The target was the bacterial small ribosomal subunit protein bS16.

Target sequence: MVVIRLARGGAKKRPFFNIVAADSRNRRDGRFIERVGYYNPVASGAEKGLVVNTERLAYWEQNGAQLSPTVARLVKQAAKAAA

Starting antibody Fv, with its heavy chain (HC) and light chain (LC) each numbered sequentially: VH: EVQLVQSGAEVKKPGASVKVSCKASGYTFTNSDMHWVRQAPGQGLEWIGGIDPNSGKTIYRRKFQGRVTMTADTSTSTVYMELSSLRSEDTAVYYCARNYLFVPDYWGQGTLVTVSS VL: DVQVTQSPSSLSASVGDRVTITCRSSQSAEDEDGLSQLSWYLHKPGKAPQLLIYEVSRRASGVPDRFSGSGSGTDFTLTISSLQPEDFATYYCMQDSGGLYTFGQGTKVEIK

The two are predicted to dock like this:
Amino acid sequence: MVVIRLARGGAKKRPFFNIVAADSRNRRDGRFIERVGYYNPVASGAEKGLVVNTERLAYWEQNGAQLSPTVARLVKQAAKAAA
Amino acid sequence: EVQLVQSGAEVKKPGASVKVSCKASGYTFTNSDMHWVRQAPGQGLEWIGGIDPNSGKTIYRRKFQGRVTMTADTSTSTVYMELSSLRSEDTAVYYCARNYLFVPDYWGQGTLVTVSS
Amino acid sequence: DVQVTQSPSSLSASVGDRVTITCRSSQSAEDEDGLSQLSWYLHKPGKAPQLLIYEVSRRASGVPDRFSGSGSGTDFTLTISSLQPEDFATYYCMQDSGGLYTFGQGTKVEIK
């Protein structure tokens, strides 16, 4: 089953999260199929803290992917800001 | 500047209802959920619930389920919280707070609701 | 369902002291994506609560460097490295668990 979830990016001490389509059996921070966005909780100034590729997200949702609870809340926020 | 301005203090008798308003400005009203938190005298902060002002969808702490109703009016950028069947233990200062990315970040000035016979 | 307990319930301290407040939850603050939703607030009588720390260790805008947060799982700490006169207040931790928000009972920091 494909899930849309967060996967830690890069640094051990500085959380940066990729929003990824992945096989639900894979480790959270392991292999994934596609990155569809990111969430940087420490973004400031002109940096974008939350980015979602809505076209790729829609593709995965239309094909039965389920969003993790946290990703669902982030996607809702991203959609509001875009509107 | 984000501002949340609440309605004035209320004095109510047990069994009555109270409706507190929270008018938002300085941001796009529908971009963030609005939450309500109260503090009874001598007590800590207690989360009551929240509303998505775009969809009207609500979530309430179980303790308040059935007694609380939250609504939003996007034309006035105002959220309302109504608490019914008031008891003396509902005496508290009630705050609205903007919830952005999982965090209540901006708060209203508070509204004192006193329930006494 | 989630219970959040702070310690101590109150403390007395002097300006310049290092203050440590702990927050313990009955349920891990880490969600299934590894994001921990634990925040800290300052509250003074007659004023609205003020966000200090979010996502365990992130300082909110305008919050001085003397405030820091740490922890993981169920155990979290707020540290004030050098207490200032304006820091005498009640402090709350708060956990977001699936969109349900739970405050700790509060820690009152008083002047000695």

Nothing was measured at the bench; all structures and effects on binding were computed.

The first variant carried HC N54D in CDR-H2. What Asn54 touched was unknown, because the starting design could not be placed reliably on the target. The predicted effect on binding was an increase, and this variant became the working design. Asp54 only grazed target Lys80, so general attraction to a positive surface was a likelier reason than any specific bond.

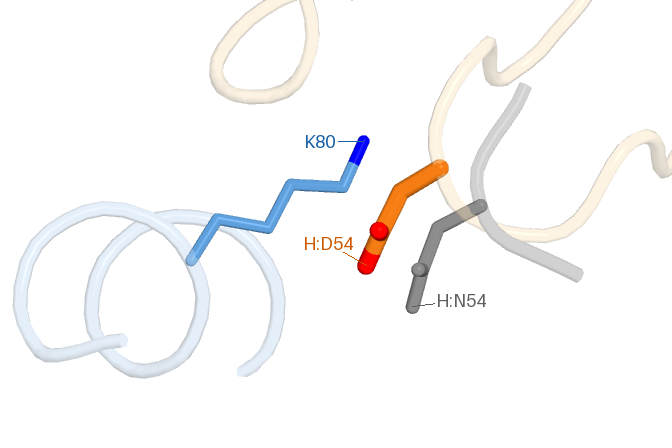
HC N54D near target Lys80, with the old side chain gray, the new one orange and the target residue blue. Only one of the repeated predictions is pictured each time, with dashes for its possible hydrogen bonds; only those that persist from model to model count as bonds in the text.

LC D31L replaced a CDR-L1 aspartate that hydrogen-bonded to target Thr70. The predicted outcome was a loss of affinity, so Asp31 stayed. The variant had no dependable binding geometry, perhaps because a leucine side chain cannot make that bond.

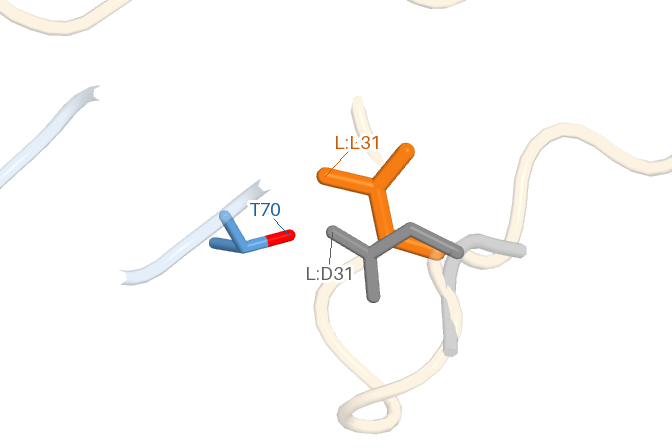
LC D31L beside target Thr70.

In CDR-L2, LC R58N shortened an arginine that rested against target Pro15, Pro41 and Val42. This change greatly increased the binder's predicted affinity and joined the working design. Asn58 kept only the Val42 contact, while LC Glu55 gained packing against target Tyr39. A compact, neutral residue may have let the loop settle better than a long, positive one.

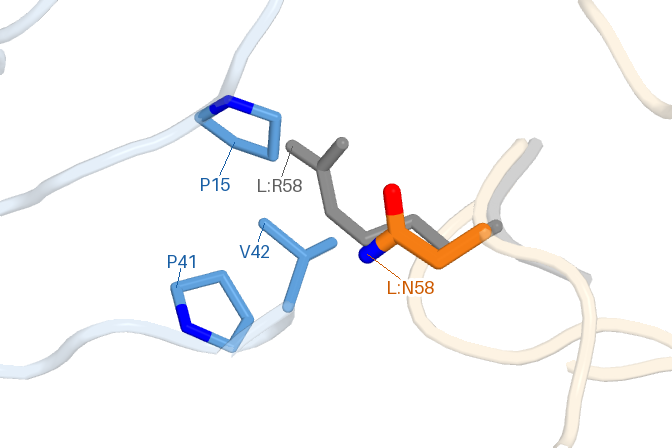
LC R58N with target Pro15, Pro41 and Val42.

HC D52T and LC D96Q together replaced two aspartates. HC Asp52 formed salt bridges with target Lys76 and Lys80, and LC Asp96 with target Arg73. Introducing the pair brought a steep decline in predicted binding, and neither was kept. No reliable complex emerged. Losing charge partners for the target's basic helix was the likely cause, although the two effects could not be separated.

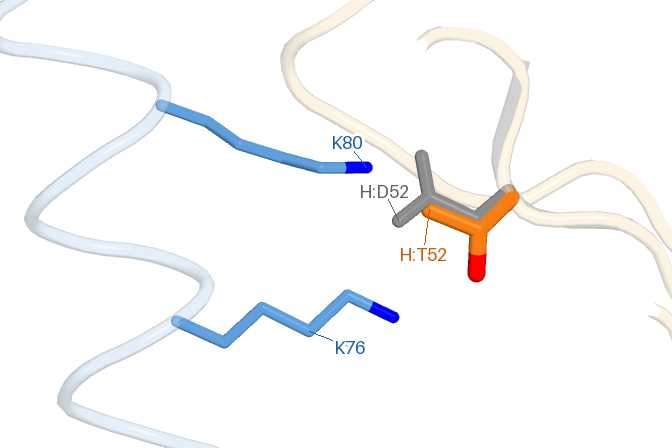
HC D52T, overlaid on the earlier design's pose, with target Lys76 and Lys80.

HC P53R altered a CDR-H2 proline with no lasting target contact. Once it was introduced, the modelled interaction weakened, and Pro53 was retained. Arg53 found no steady partner either, so contacts did not explain the result. Proline may have helped shape the loop carrying HC Asp52 and Asp54.

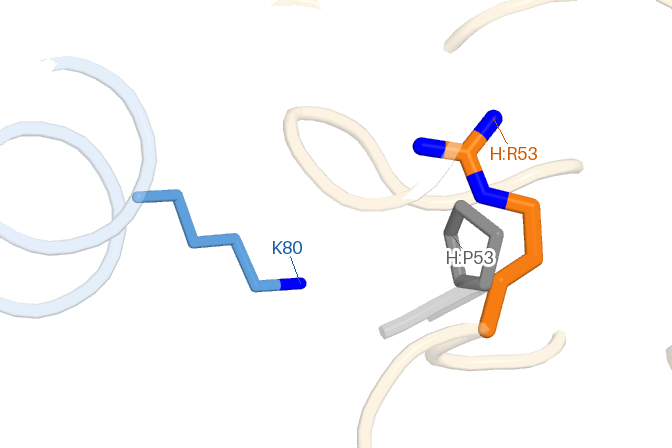
HC P53R shown with target Lys80.

LC Y54W enlarged a framework tyrosine that lay against target Pro41 and hydrogen-bonded to its backbone. Benchmarked against the working design, the variant ranked far lower for predicted binding and was dropped. Its placement was uncertain. Tryptophan lacks tyrosine's hydroxyl, and its larger ring probably fitted poorly here.

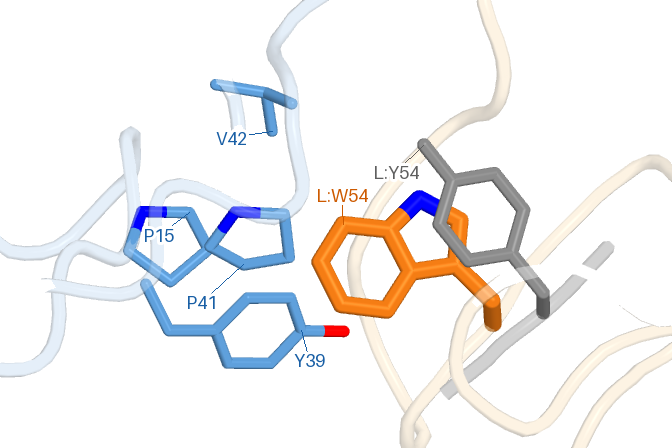
LC Y54W with target Pro15, Tyr39, Pro41 and Val42.

The next variant combined LC G34Y and LC N58W. The backbone of Gly34 hydrogen-bonded to target Arg8, and Asn58 touched target Val42. The computed effect on binding was a large decrease, and both changes were discarded. The new contacts could not be read with confidence. Either ring might have crowded the interface, or losing glycine might have strained CDR-L1.

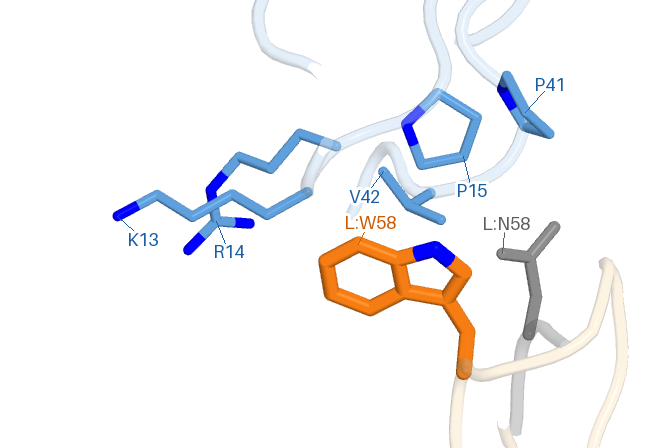
LC N58W with target Lys13, Arg14, Pro15, Pro41 and Val42.

HC L101G removed a CDR-H3 side chain that nestled against target Tyr39 and Gln77. The predicted outcome was a large loss of affinity, so the leucine stayed. No convincing binding arrangement remained. Glycine probably both left a gap in the packing and made the loop more flexible.

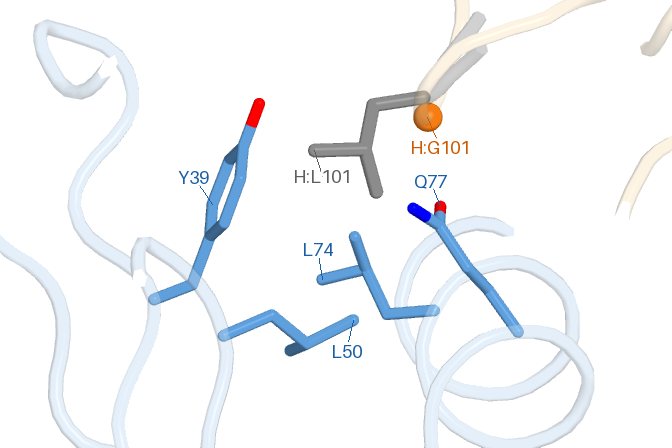
HC L101G with target Tyr39, Leu50, Leu74 and Gln77.

LC E32D trimmed a CDR-L1 glutamate that leaned on target Pro69. The change did not appreciably alter predicted affinity, and the working design kept Glu32. Asp32 gave up Pro69 and merely brushed target Arg28, suggesting that the proline contact mattered little, at least with the negative charge preserved.

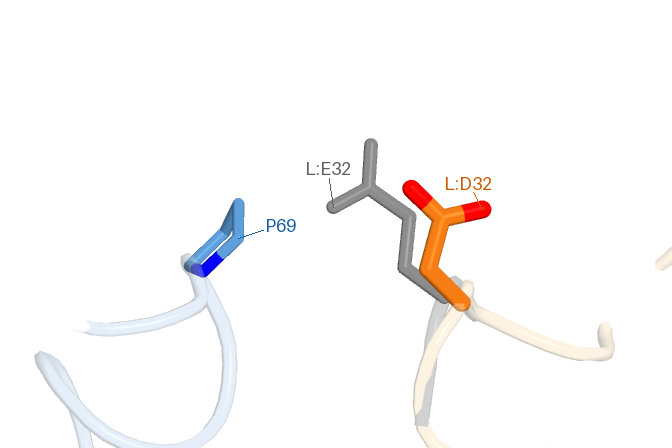
LC E32D beside target Pro69.

HC L101T was paired with LC E55Y. Leu101 contacted target Tyr39 and Gln77, while Glu55 both packed against and hydrogen-bonded to the same tyrosine. Introducing them gave a sharp decline in predicted binding, and neither was adopted. The complex became ill-defined, possibly because two partners of target Tyr39 were disturbed at once. Neither change could be blamed alone.

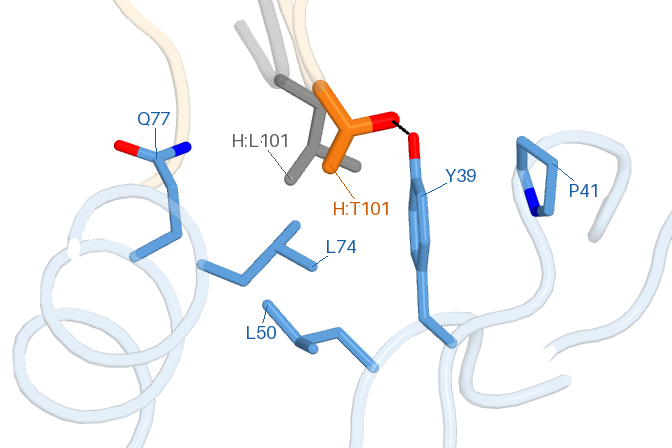
HC L101T with target Tyr39, Pro41, Leu50, Leu74 and Gln77.

Another variant joined HC T30D to LC L35F. Thr30 hydrogen-bonded through its backbone to target Lys80, and Leu35 sat against target Phe17. Once both were in place, the modelled interaction weakened greatly, and they were set aside. There was no trustworthy structure to inspect. Phenylalanine may have been too bulky, or aspartate may have shifted the CDR-H1 backbone.

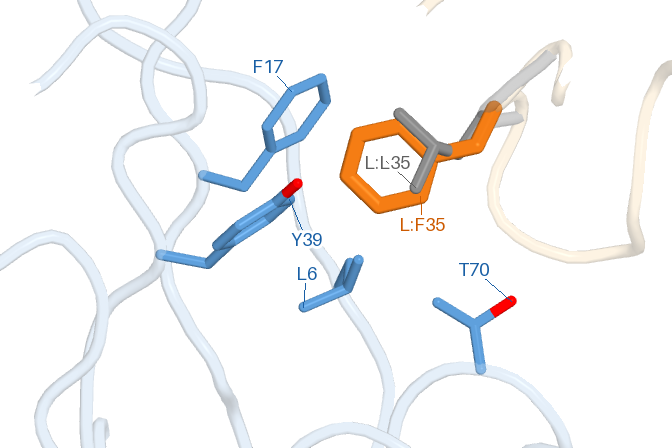
LC L35F with target Leu6, Phe17, Tyr39 and Thr70.

HC L101I came with LC Q37L. Leu101 lay against target Tyr39 and Gln77, whereas Gln37 only skimmed target Thr70. Compared with the working design, this variant ranked higher for predicted binding, and both changes were carried forward. Ile101 packed against target Leu74 and Gln77, Leu37 lightly touched target Arg73, and HC Tyr100 lost its contact with target Gln77. Isoleucine's branching may have suited the helix, though the gain could also have come from Leu37.

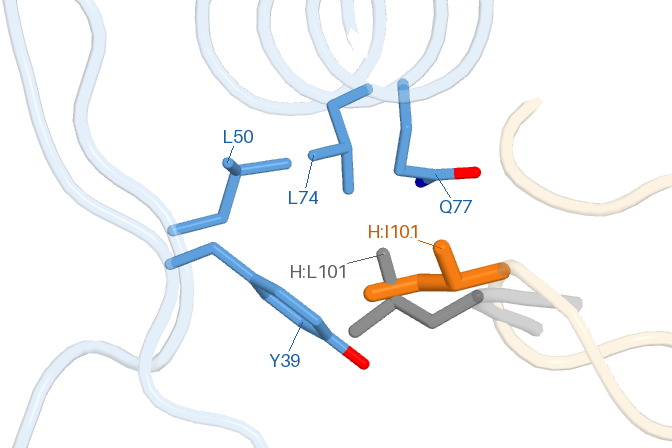
HC L101I with target Tyr39, Leu50, Leu74 and Gln77.

HC D52Y replaced the aspartate that packed against target Lys76 and formed salt bridges with it and Lys80. The change decreased predicted affinity and was not kept. Tyr52 preserved the packing but neither bridge. HC Asp33 also lost its bridge to target Lys76, and hydrogen bonds from HC Thr30 to target Lys80 and from LC Asp33 to target Leu6 disappeared. New packing by HC Asn31, Tyr100 and Ile101 apparently could not repay these polar losses.

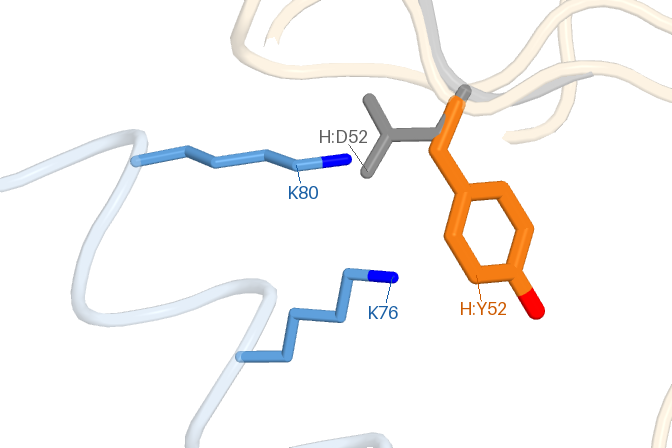
HC D52Y with target Lys76 and Lys80.

HC D33A and HC F102V were made together. Asp33 formed salt bridges with target Lys76 and Lys80, and Phe102 sat among target Tyr39, Thr70, Arg73 and Leu74. Introducing them produced a large decline in predicted binding, so both original residues stayed. Ala33 scarcely reached target Gln77, and Val102 only grazed target Tyr39, Arg73 and Leu74. Lost charge pairing and an underfilled site were both plausible causes.

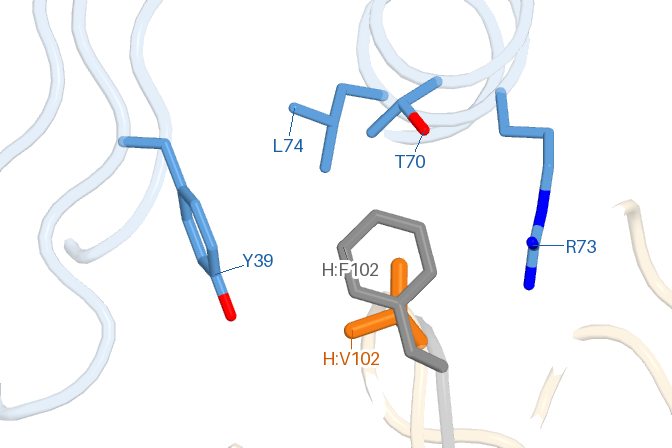
HC F102V with target Tyr39, Thr70, Arg73 and Leu74.

LC N58D put a negative charge where asparagine touched target Val42. Once it was introduced, the computed interaction weakened, and Asn58 remained. Asp58 still touched Val42, so the contacts offered no explanation. Since arginine had also fared worse than asparagine, a neutral residue seemed to suit this nonpolar neighbor better than either charge.

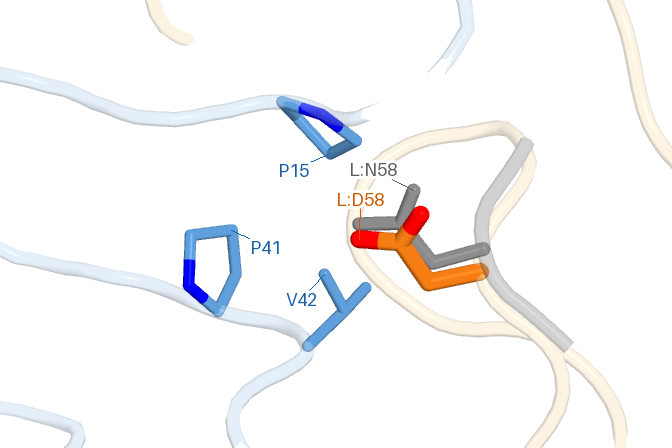
LC N58D with target Pro15, Pro41 and Val42.

LC D31L was tried again in the updated working design, where Asp31 still hydrogen-bonded to target Thr70. Against that design, it ranked lower for predicted binding and was dropped. This time Leu31 packed against Thr70, LC Asp33 picked up a hydrogen bond to that threonine, and LC Glu32 lost target Pro69. Nonpolar contact appeared to be a poor substitute for the original aspartate's bond and charge.

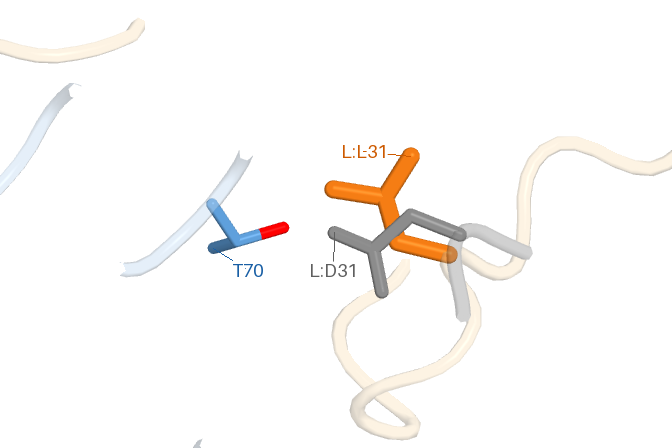
LC D31L beside target Thr70.

LC E32D was also repeated, with Glu32 still resting on target Pro69. The predicted effect on binding was essentially none, and glutamate stayed. Asp32 again made only glancing contact with target Arg28, supporting the idea that either acid could serve.

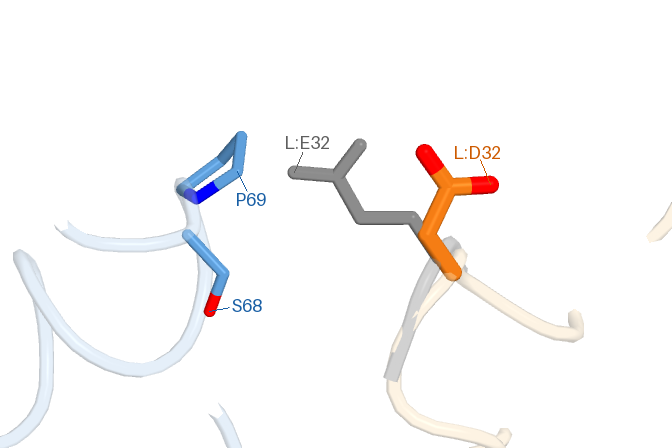
LC E32D with target Ser68 and Pro69.

HC F102M was combined with LC G34Q. Phe102 contacted target Tyr39, Thr70, Arg73 and Leu74, while Gly34 now only brushed target Arg8 and Arg28. The predicted outcome was a loss of affinity, and neither change was kept. Met102 retained phenylalanine's partners, and Gln34 packed against target Arg28 and hydrogen-bonded to target Asp29. LC Leu35 gained packing too, but target Arg28 lost its salt bridge with LC Glu30 and its hydrogen bond with the LC Asp33 backbone. Either the rearranged CDR-L1 contacts or the missing aromatic ring could have outweighed the gains.

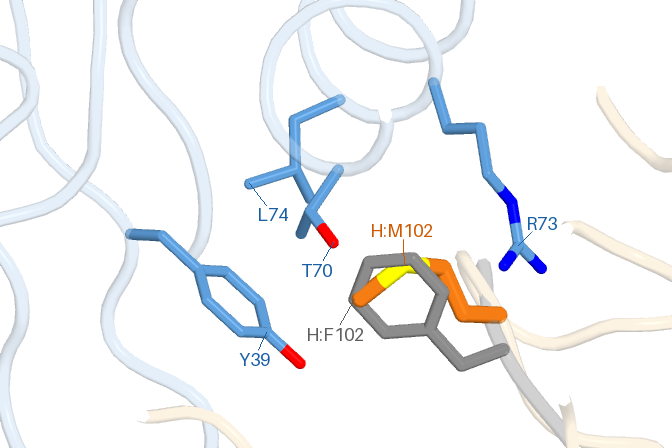
HC F102M with target Tyr39, Thr70, Arg73 and Leu74.

The best design overall carried HC N54D, HC L101I, LC Q37L and LC R58N. It ranked far above the start for predicted binding, and its interface was modelled with confidence.

Final sequence: VH: EVQLVQSGAEVKKPGASVKVSCKASGYTFTNSDMHWVRQAPGQGLEWIGGIDPDSGKTIYRRKFQGRVTMTADTSTSTVYMELSSLRSEDTAVYYCARNYIFVPDYWGQGTLVTVSS VL: DVQVTQSPSSLSASVGDRVTITCRSSQSAEDEDGLSLLSWYLHKPGKAPQLLIYEVSNRASGVPDRFSGSGSGTDFTLTISSLQPEDFATYYCMQDSGGLYTFGQGTKVEIK

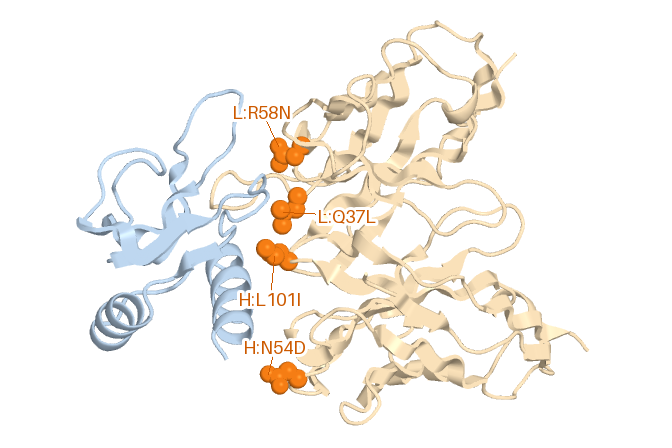
The final complex, with the target pale blue, the binder pale orange and side chains that differ from the start as orange spheres.

The predictions favored acidic side chains facing the target's basic residues: HC Asp33 and Asp52 at Lys76 and Lys80, with HC Asp54 nearby, LC Asp96 at Arg73, and LC Glu30 at Arg28. The target surface around Tyr39 and Leu74 was best served by substantial hydrophobic residues, HC Ile101 and Phe102, although isoleucine was tested only alongside LC Leu37. Hydrogen bonds completed the fit, from LC Asp31 to target Thr70, LC Tyr54 to the target Pro41 backbone and LC Glu55 to target Tyr39. LC position 58 did best with a small, neutral amide, while LC position 32 accepted either acid. The predictions argued against removing the salt bridges, shrinking the CDR-H3 hydrophobic residues, exchanging HC Pro53 for arginine, or bringing larger aromatic rings into the LC interface, though several of these warnings rested on paired changes.